# Fitting a minibinder to a DUF1566 domain

How does a helical binder hold a surface where greasy and polar groups sit side by side? This site, on a DUF1566 domain-containing protein from Rhodanobacteraceae, mixes aromatic and aliphatic side chains with serines, a histidine and exposed backbone. Covering the former can pay, but burying the latter without hydrogen-bond partners has a cost.

Target sequence: MTHFTKITAAGKPARVNAKAHAAVIDQRTGLMWTAKDVGTATFANAPTLIDDLNAKAFAGFTDWRLPTLQELFGIADHSRISPAIDTAAFPSCKGGWYWSSTVYASSPSDYAWLVSFYLGSAHCDLQGSVGRVRAVRSVSSPASGQ

Starting binder, 69 residues: SKKASPEIRKMVKEKAKKMPDEELFDFALEAAKSGAEELLEDMIEVAKKNGRSKKLIKALEDLRKKYFN

In silico complex, binder last:
Amino acid sequence: MTHFTKITAAGKPARVNAKAHAAVIDQRTGLMWTAKDVGTATFANAPTLIDDLNAKAFAGFTDWRLPTLQELFGIADHSRISPAIDTAAFPSCKGGWYWSSTVYASSPSDYAWLVSFYLGSAHCDLQGSVGRVRAVRSVSSPASGQ
Amino acid sequence: SKKASPEIRKMVKEKAKKMPDEELFDFALEAAKSGAEELLEDMIEVAKKNGRSKKLIKALEDLRKKYFN
């Protein structure tokens, strides 16, 4: 049994065995993830890929964003390797290095954190390097009241 | 260096046999940055045994030298 609920291109729950889902909800965290990579980019250009996703209202949503390091690390599955991820939920992931939005605190203008999904480990790299991008959104995150 | 379990080393070797060059290099880079010298050594051994390109084998050997001497 998986903690991921598949989501159709129309933004609705799909069957457990659906073969062509657009996104998944991680029931452990209340986060929704794109099922496929949204592209590759430098750290500085990753927001452009997110903006394109939001402009087309991918899966009916316009609040996609780059994940934090903590969020991105949270979808790694350390009981597997190559890829260290649930491949039913993320069927095109073979591994690879994915940008988080978290800059490296000791050198925040030069480095940012990535997670690689061959082993599911987190490392910094230069922001000018090219990494993969996967988008995330909060499923139930209305603005707080007063 | 850290010791990987025999089960993990077996899985890495099987995966490495079938991976395209770009993906195998990306995996090797993660292993190197993670201190997993034995996994990187296994990837190099499999690449040589399976007759992978000299360019790929050199790139993997260079990673090993950079991270583990």
């Amino acid at each position: 049994m998986t903690h991921f609920t598949k989501i159709t291109a129309a933004g609705k729950p799909a069957r457990v065995n659906a073969k062509a889902h657009a996104a998944v909800i991680d029931q452990r965290t209340g986060l929704m993830w794109t099922a496929k990579d949204v592209g590759t980019a430098t750290f500085a250009n990753a927001p452009t890929l997110i903006d394109d996703l939001n402009a087309k209202a991918f899966a009916g949503f316009t609040d996609w964003r780059l994940p934090t390091l903590q969020e991105l690390f949270g979808i790694a599955d350390h009981s597997r390797i190559s890829p260290a991820i649930d491949t039913a939920a993320f069927p095109s992931c073979k591994g690879g290095w994915y940008w988080s939005s978290t800059v490296y605190a000791s050198s925040p203008s030069d480095y940012a954190w990535l997670v690689s999904f061959y082993l599911g480990s987190a490392h910094c790299d230069l922001q000018g390097s090219v990494g993969r991008v996967r988008a995330v959104r909060s499923v139930s995150s209305p603005a707080s009241g007063q | 260096s850290k010791k990987a379990s025999p089960e993990i080393r077996k899985m890495v070797k099987e995966k490495a046999k079938k991976m395209p060059d770009e993906e195998l290099f990306d995996f090797a880079l993660e292993a190197a940055k993670s201190g997993a010298e034995e996994l990187l050594e296994d990837m190099i051994e499999v690449a040589k045994k399976n007759g992978r390109s000299k360019k790929l084998i050199k790139a993997l050997e260079d990673l090993r030298k950079k991270y583990f001497n």

The target's strands supply W97, S116, G120, S121, H123 and C124, and its loops supply I81, S82, Y118 and L119. Every change is made in the binder and judged against the working design, the best so far. All structures and binding effects here are computed, and only experiments could confirm them.

Mutant 1. For binding to the target, M11W with F27I is predicted to be very harmful. The binder's M11, in helix 1, lies against target I81, while F27, in helix 2, covers target S82, Y118 and L119. The mutant has no reliable docked position, so neither change can be singled out.

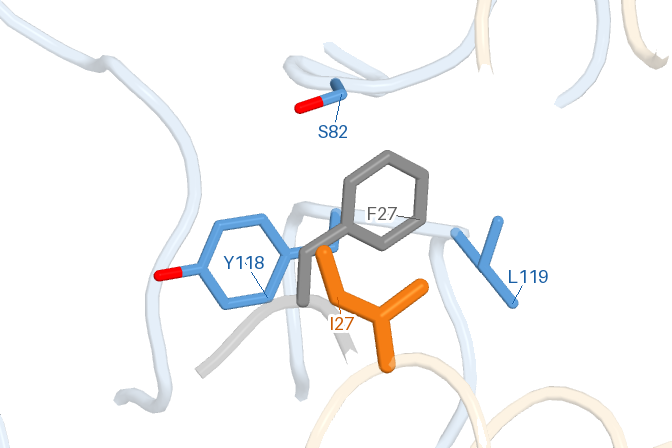
F27I beside target S82, Y118 and L119, with the old side chain gray, the new one orange and the target blue. These views use one predicted model apiece and draw its polar contacts as dashes; only those that persist from model to model count as bonds in the text.

Mutant 2. With S34T, predicted affinity falls. The helix 2 serine hydrogen-bonds to target S121 and H123, whereas threonine only grazes them and L119. Threonine keeps the hydroxyl, but its extra methyl may prevent that group from lining up.

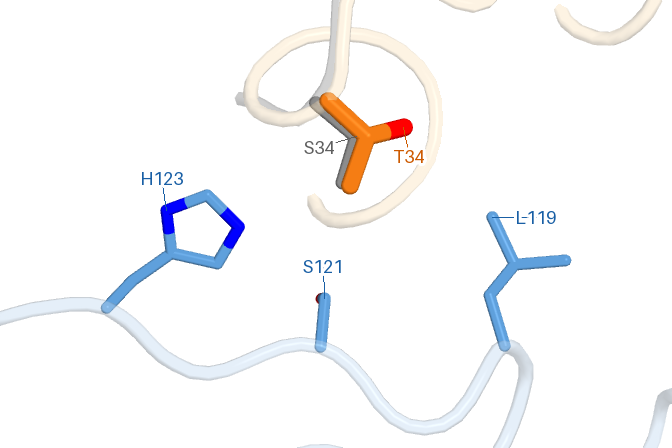
S34T with target L119, S121 and H123.

Mutant 3. The D26F/K33R variant looks like a much worse binder in the prediction. In helix 2, F26 still contacts target W97 and Y118 but loses the hydrogen bond from its own backbone to W97. R33 keeps target H123 and bonds to the C124 backbone, giving up W97. Binder M19 also leaves Y118. A loosened hold on the two aromatics may explain the drop.

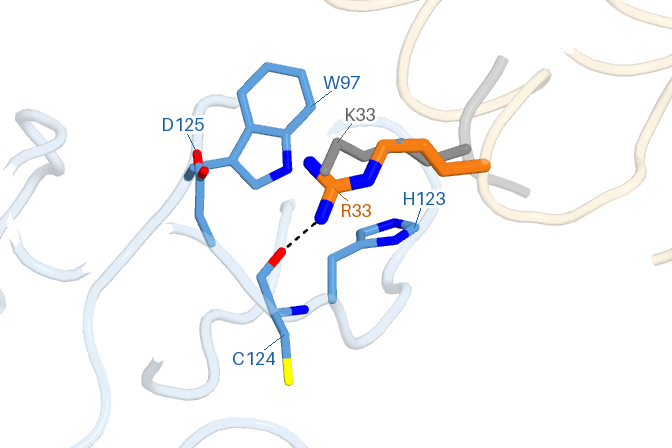
K33R with target W97, H123, C124 and D125.

Mutant 4. E30L with A31L appears severely detrimental to modelled binding, leaving no trustworthy pose. The binder's E30 hydrogen-bonds to target S116, S121 and the backbone from Y118 to S121, which a leucine side chain cannot do. Enlarging A31, which only brushes target L119, could also crowd helix 2.

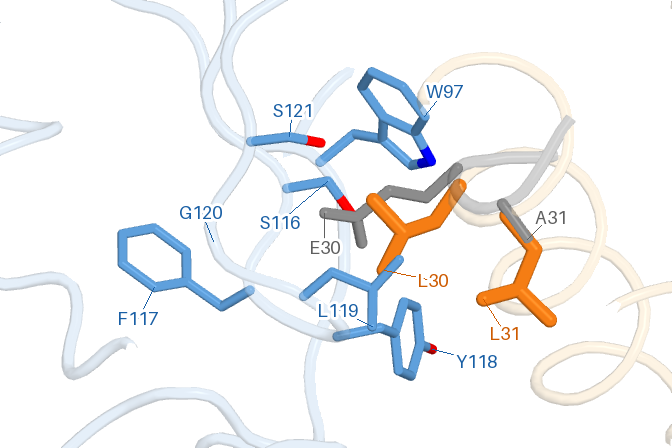
E30L and A31L overlaid on the earlier pose, with target W97 and S116 through S121.

Mutant 5. For binding, E23D with A31I is predicted to do great harm. E23 in helix 2 bonds to target Y118 through its backbone, and A31 sits at the edge of L119. No convincing complex emerges. Bulk at 31 is a suspect again, though it is not tested alone.

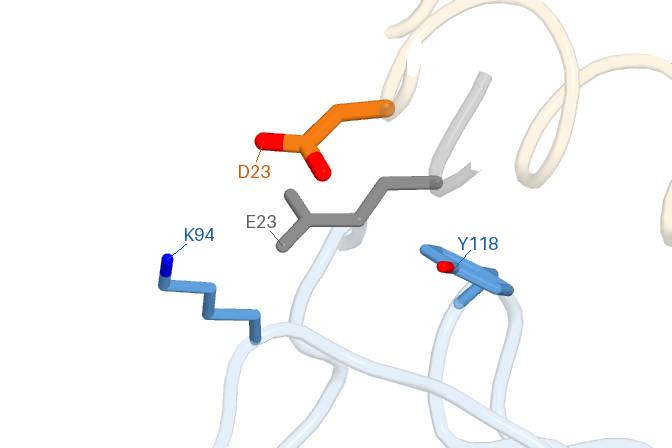
E23D with target K94 and Y118.

Mutant 6. With V12W and E23F, predicted affinity drops steeply. Large aromatics replace the helix 1 valine touching target I81 and the glutamate beside target Y118. They may not fit, but without a dependable pose the cause stays open. The starting binder remains the working design.

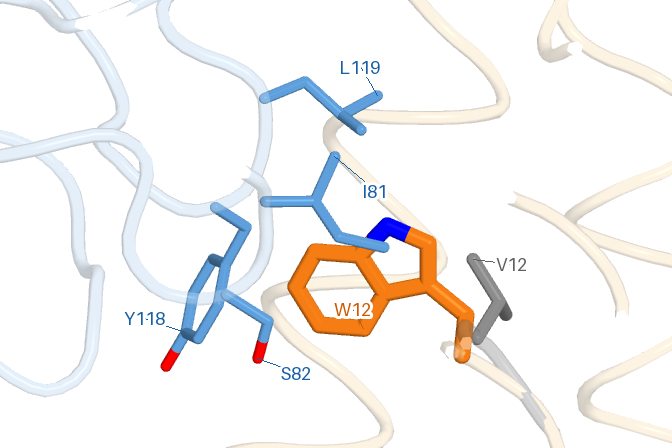
V12W overlaid on the earlier pose, with target I81, S82, Y118 and L119.

Mutant 7. The E30D variant looks like a better binder in the model. Aspartate keeps hydrogen bonds to target S116, S121 and the L119 backbone, drops those to the Y118, G120 and S121 backbone, and adds one to H123. The shorter side chain probably seats its carboxylate more comfortably, so fit may matter more than bond number. E30D joins the working design.

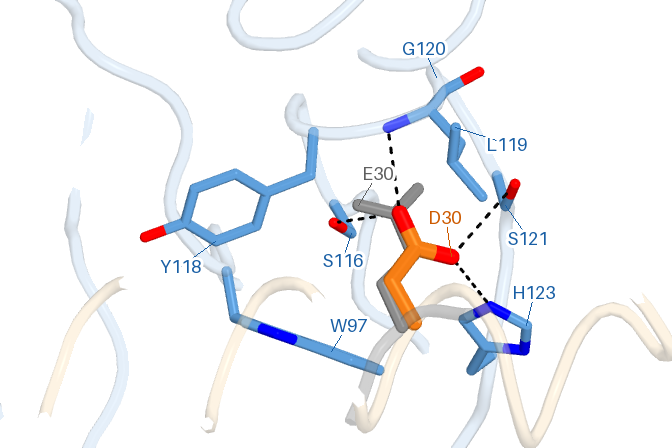
E30D among target W97, S116, Y118 through S121, and H123.

Mutant 8. M11E with K33R appears detrimental to predicted binding. E11 still touches target I81, R33 adds a salt bridge to target D125, and binder K15 gains a bond to the I81 backbone. However, the binder's D30 and S34 both lose their bonds to target H123, which may outweigh those gains.

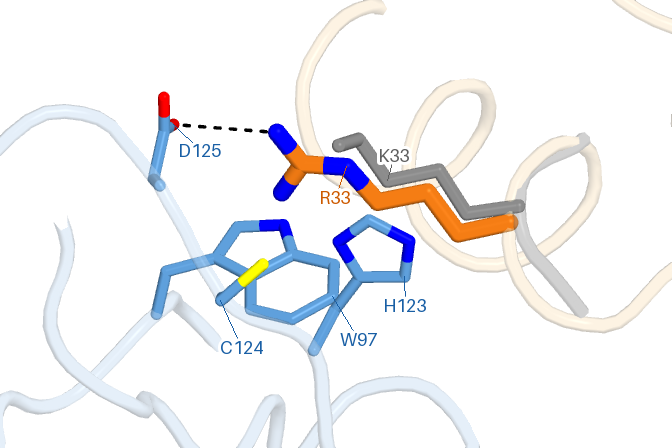
K33R near target W97, H123, C124 and D125.

Mutant 9. For binding, A4Y with E23D is predicted to be beneficial. Neither alanine nor tyrosine at loop position 4 contacts the target steadily. D23 restores the bond from its backbone to target Y118, which E23 has come to merely graze. That may help, though the credit cannot be divided, and it suggests A31I was the trouble in mutant 5. Both changes carry forward.

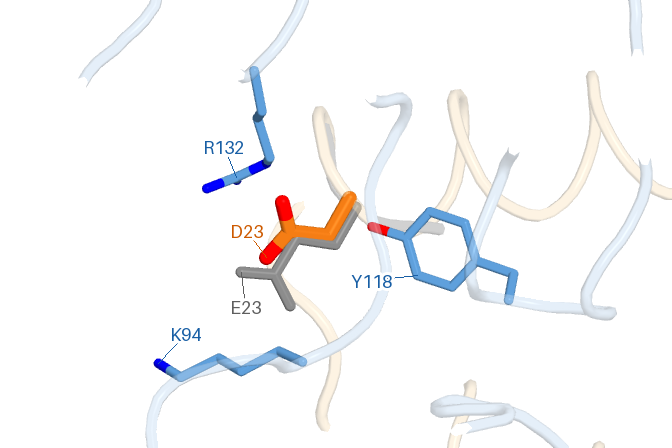
E23D near target K94, Y118 and R132.

Mutant 10. With D23E and D30E, predicted affinity declines. E23 keeps the bond to target Y118. E30 regains its wider set of bonds to the target backbone but loses H123, while binder K33 bonds to the C124 backbone. This agrees with mutant 7 in favoring the shorter acid at 30, although position 23 may contribute.

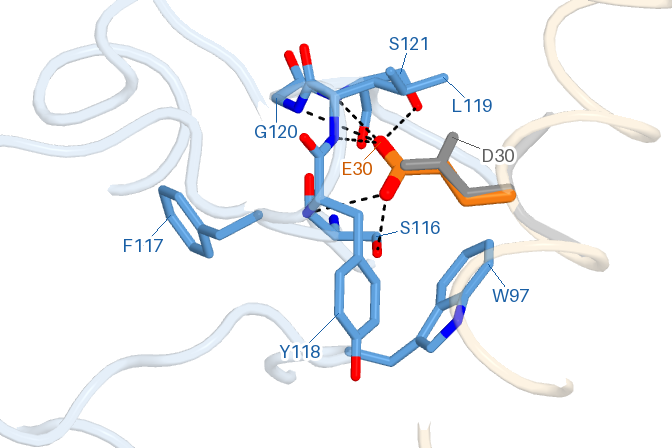
D30E with target W97 and S116 through S121.

Mutant 11. The M11E/K15F variant looks like a weaker binder in the prediction. In helix 1, E11 nearly loses target I81, and F15 touches target S82 without lysine's hydrogen bond to its backbone. Binder V12 picks up I81, apparently too little to make up for the lost nonpolar contact and polar bond.

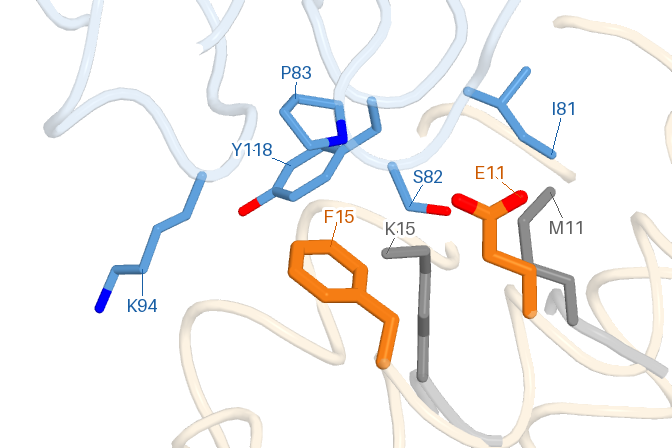
K15F and M11E with target I81, S82, P83, K94 and Y118.

Mutant 12. I8E with F27V appears beneficial to modelled binding. In helix 1, E8 rests on target I81, which isoleucine hardly reached. V27 keeps only Y118 of phenylalanine's partners, but binder Y4 and L39 now meet target L119, and V12 meets I81. K15 packs less against target S82, and D23 loses its Y118 bond. The smaller residue at 27 may let its neighbors settle closer, though neither change is isolated. Both enter the working design.

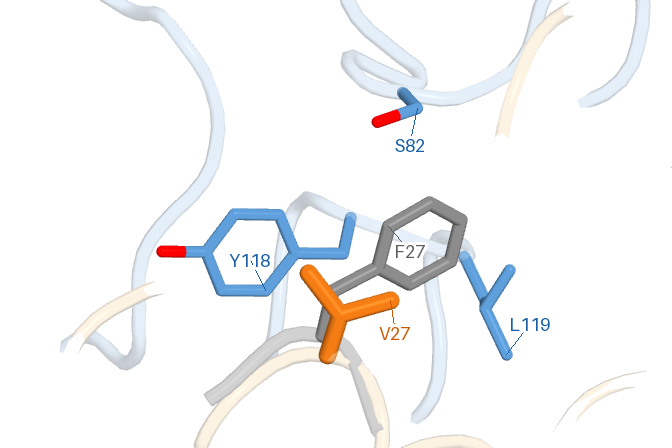
F27V with target S82, Y118 and L119.

Mutant 13. For binding, Y4W is predicted to be strongly harmful. Tyrosine now spans target I81 and L119, while tryptophan holds only L119 and the binder shifts. Binder K2, V12 and K15 find new contacts, but the K15 bond to target S82, the D26 bond to W97 and the M19 contact with Y118 all disappear. The larger ring seems to push the binder out of register.

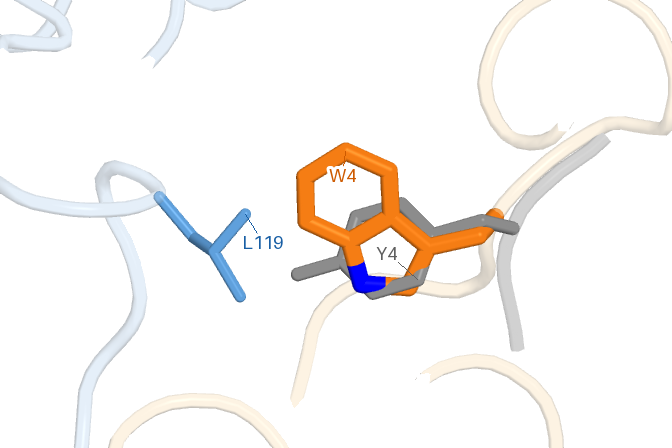
Y4W beside target L119, with the old binder overlaid on the new pose.

Mutant 14. With K33I and S34D, predicted affinity decreases. I33 lies against target W97, S121 and H123 but cannot make lysine's bond to the C124 backbone. D34 and binder D30 both lack bonds to H123, and Y4 leaves target L119. D30 gains bonds to G120 and S121, yet losing H123 again accompanies a poorer result.

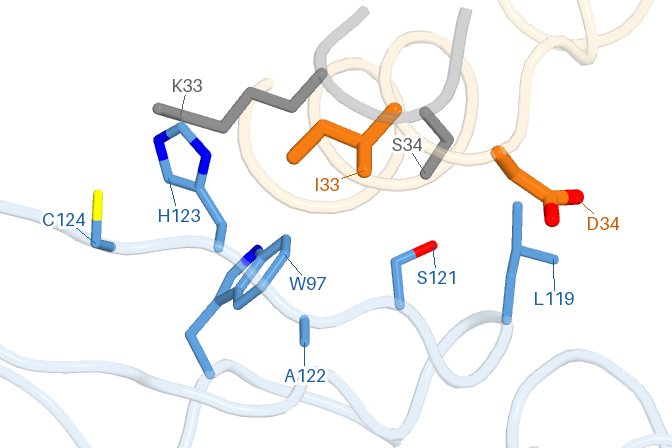
K33I and S34D with target W97, L119 and S121 through C124.

Mutant 15. The D23G/D26E variant looks like a poorer binder in the model. Position 23 scarcely touches the target either way, and E26 keeps aspartate's contacts while adding a hydrogen bond to target Y118. The contacts don't explain the loss, though glycine may destabilize helix 2.

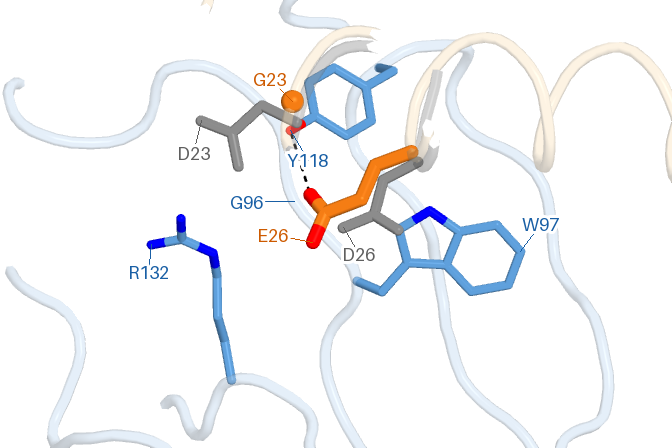
D26E and D23G with target G96, W97, Y118 and R132.

Mutant 16. D26S with L39F appears highly detrimental to predicted binding, and no credible pose results. Serine offers less surface to target W97 and Y118, while phenylalanine in helix 3 may be too bulky where leucine meets target L119. Either could be responsible.

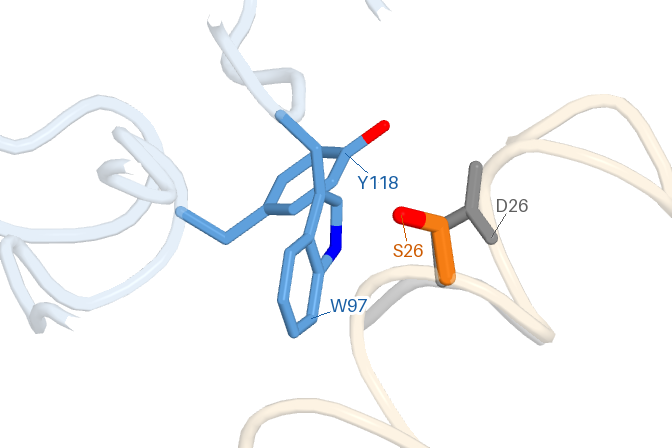
D26S overlaid on the earlier pose, with target W97 and Y118.

The best design overall is mutant 12, carrying A4Y, I8E, E23D, F27V and E30D. It is predicted to bind far better than the start, with a confidently modelled interface.

Final sequence: SKKYSPEERKMVKEKAKKMPDEDLFDVALDAAKSGAEELLEDMIEVAKKNGRSKKLIKALEDLRKKYFN

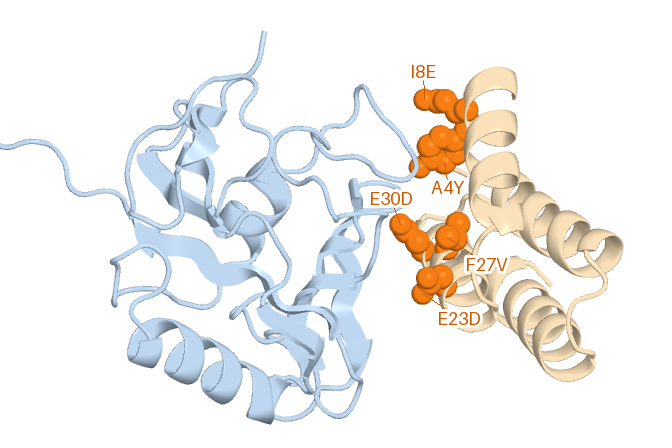
The final complex, target pale blue and binder pale orange, with side chains that differ from the start as orange spheres.

What does this target want? The predictions favor a compact polar center on binder helix 2: aspartate at 30 bonding to target S116, S121 and H123, and serine at 34 also engaging H123. Around it, D26, L29 and K33 cover target W97, and M19, D26 and V27 cover Y118. On the target's aliphatic loop residues, the favored arrangement has tyrosine at 4 spanning I81 and L119, with E8, M11 and V12 on I81 and L39 on L119. Lysine at 15 holds the target's S82 backbone.

The clearest things to avoid, each tested alone, are tryptophan at 4, threonine at 34 and the longer glutamate at 30. Paired changes suggest, less firmly, keeping position 31 small, leaving D26 alone and not crowding the interface with new aromatics. An added salt bridge or hydrogen bond is not favored when it comes at the cost of the bonds to target H123.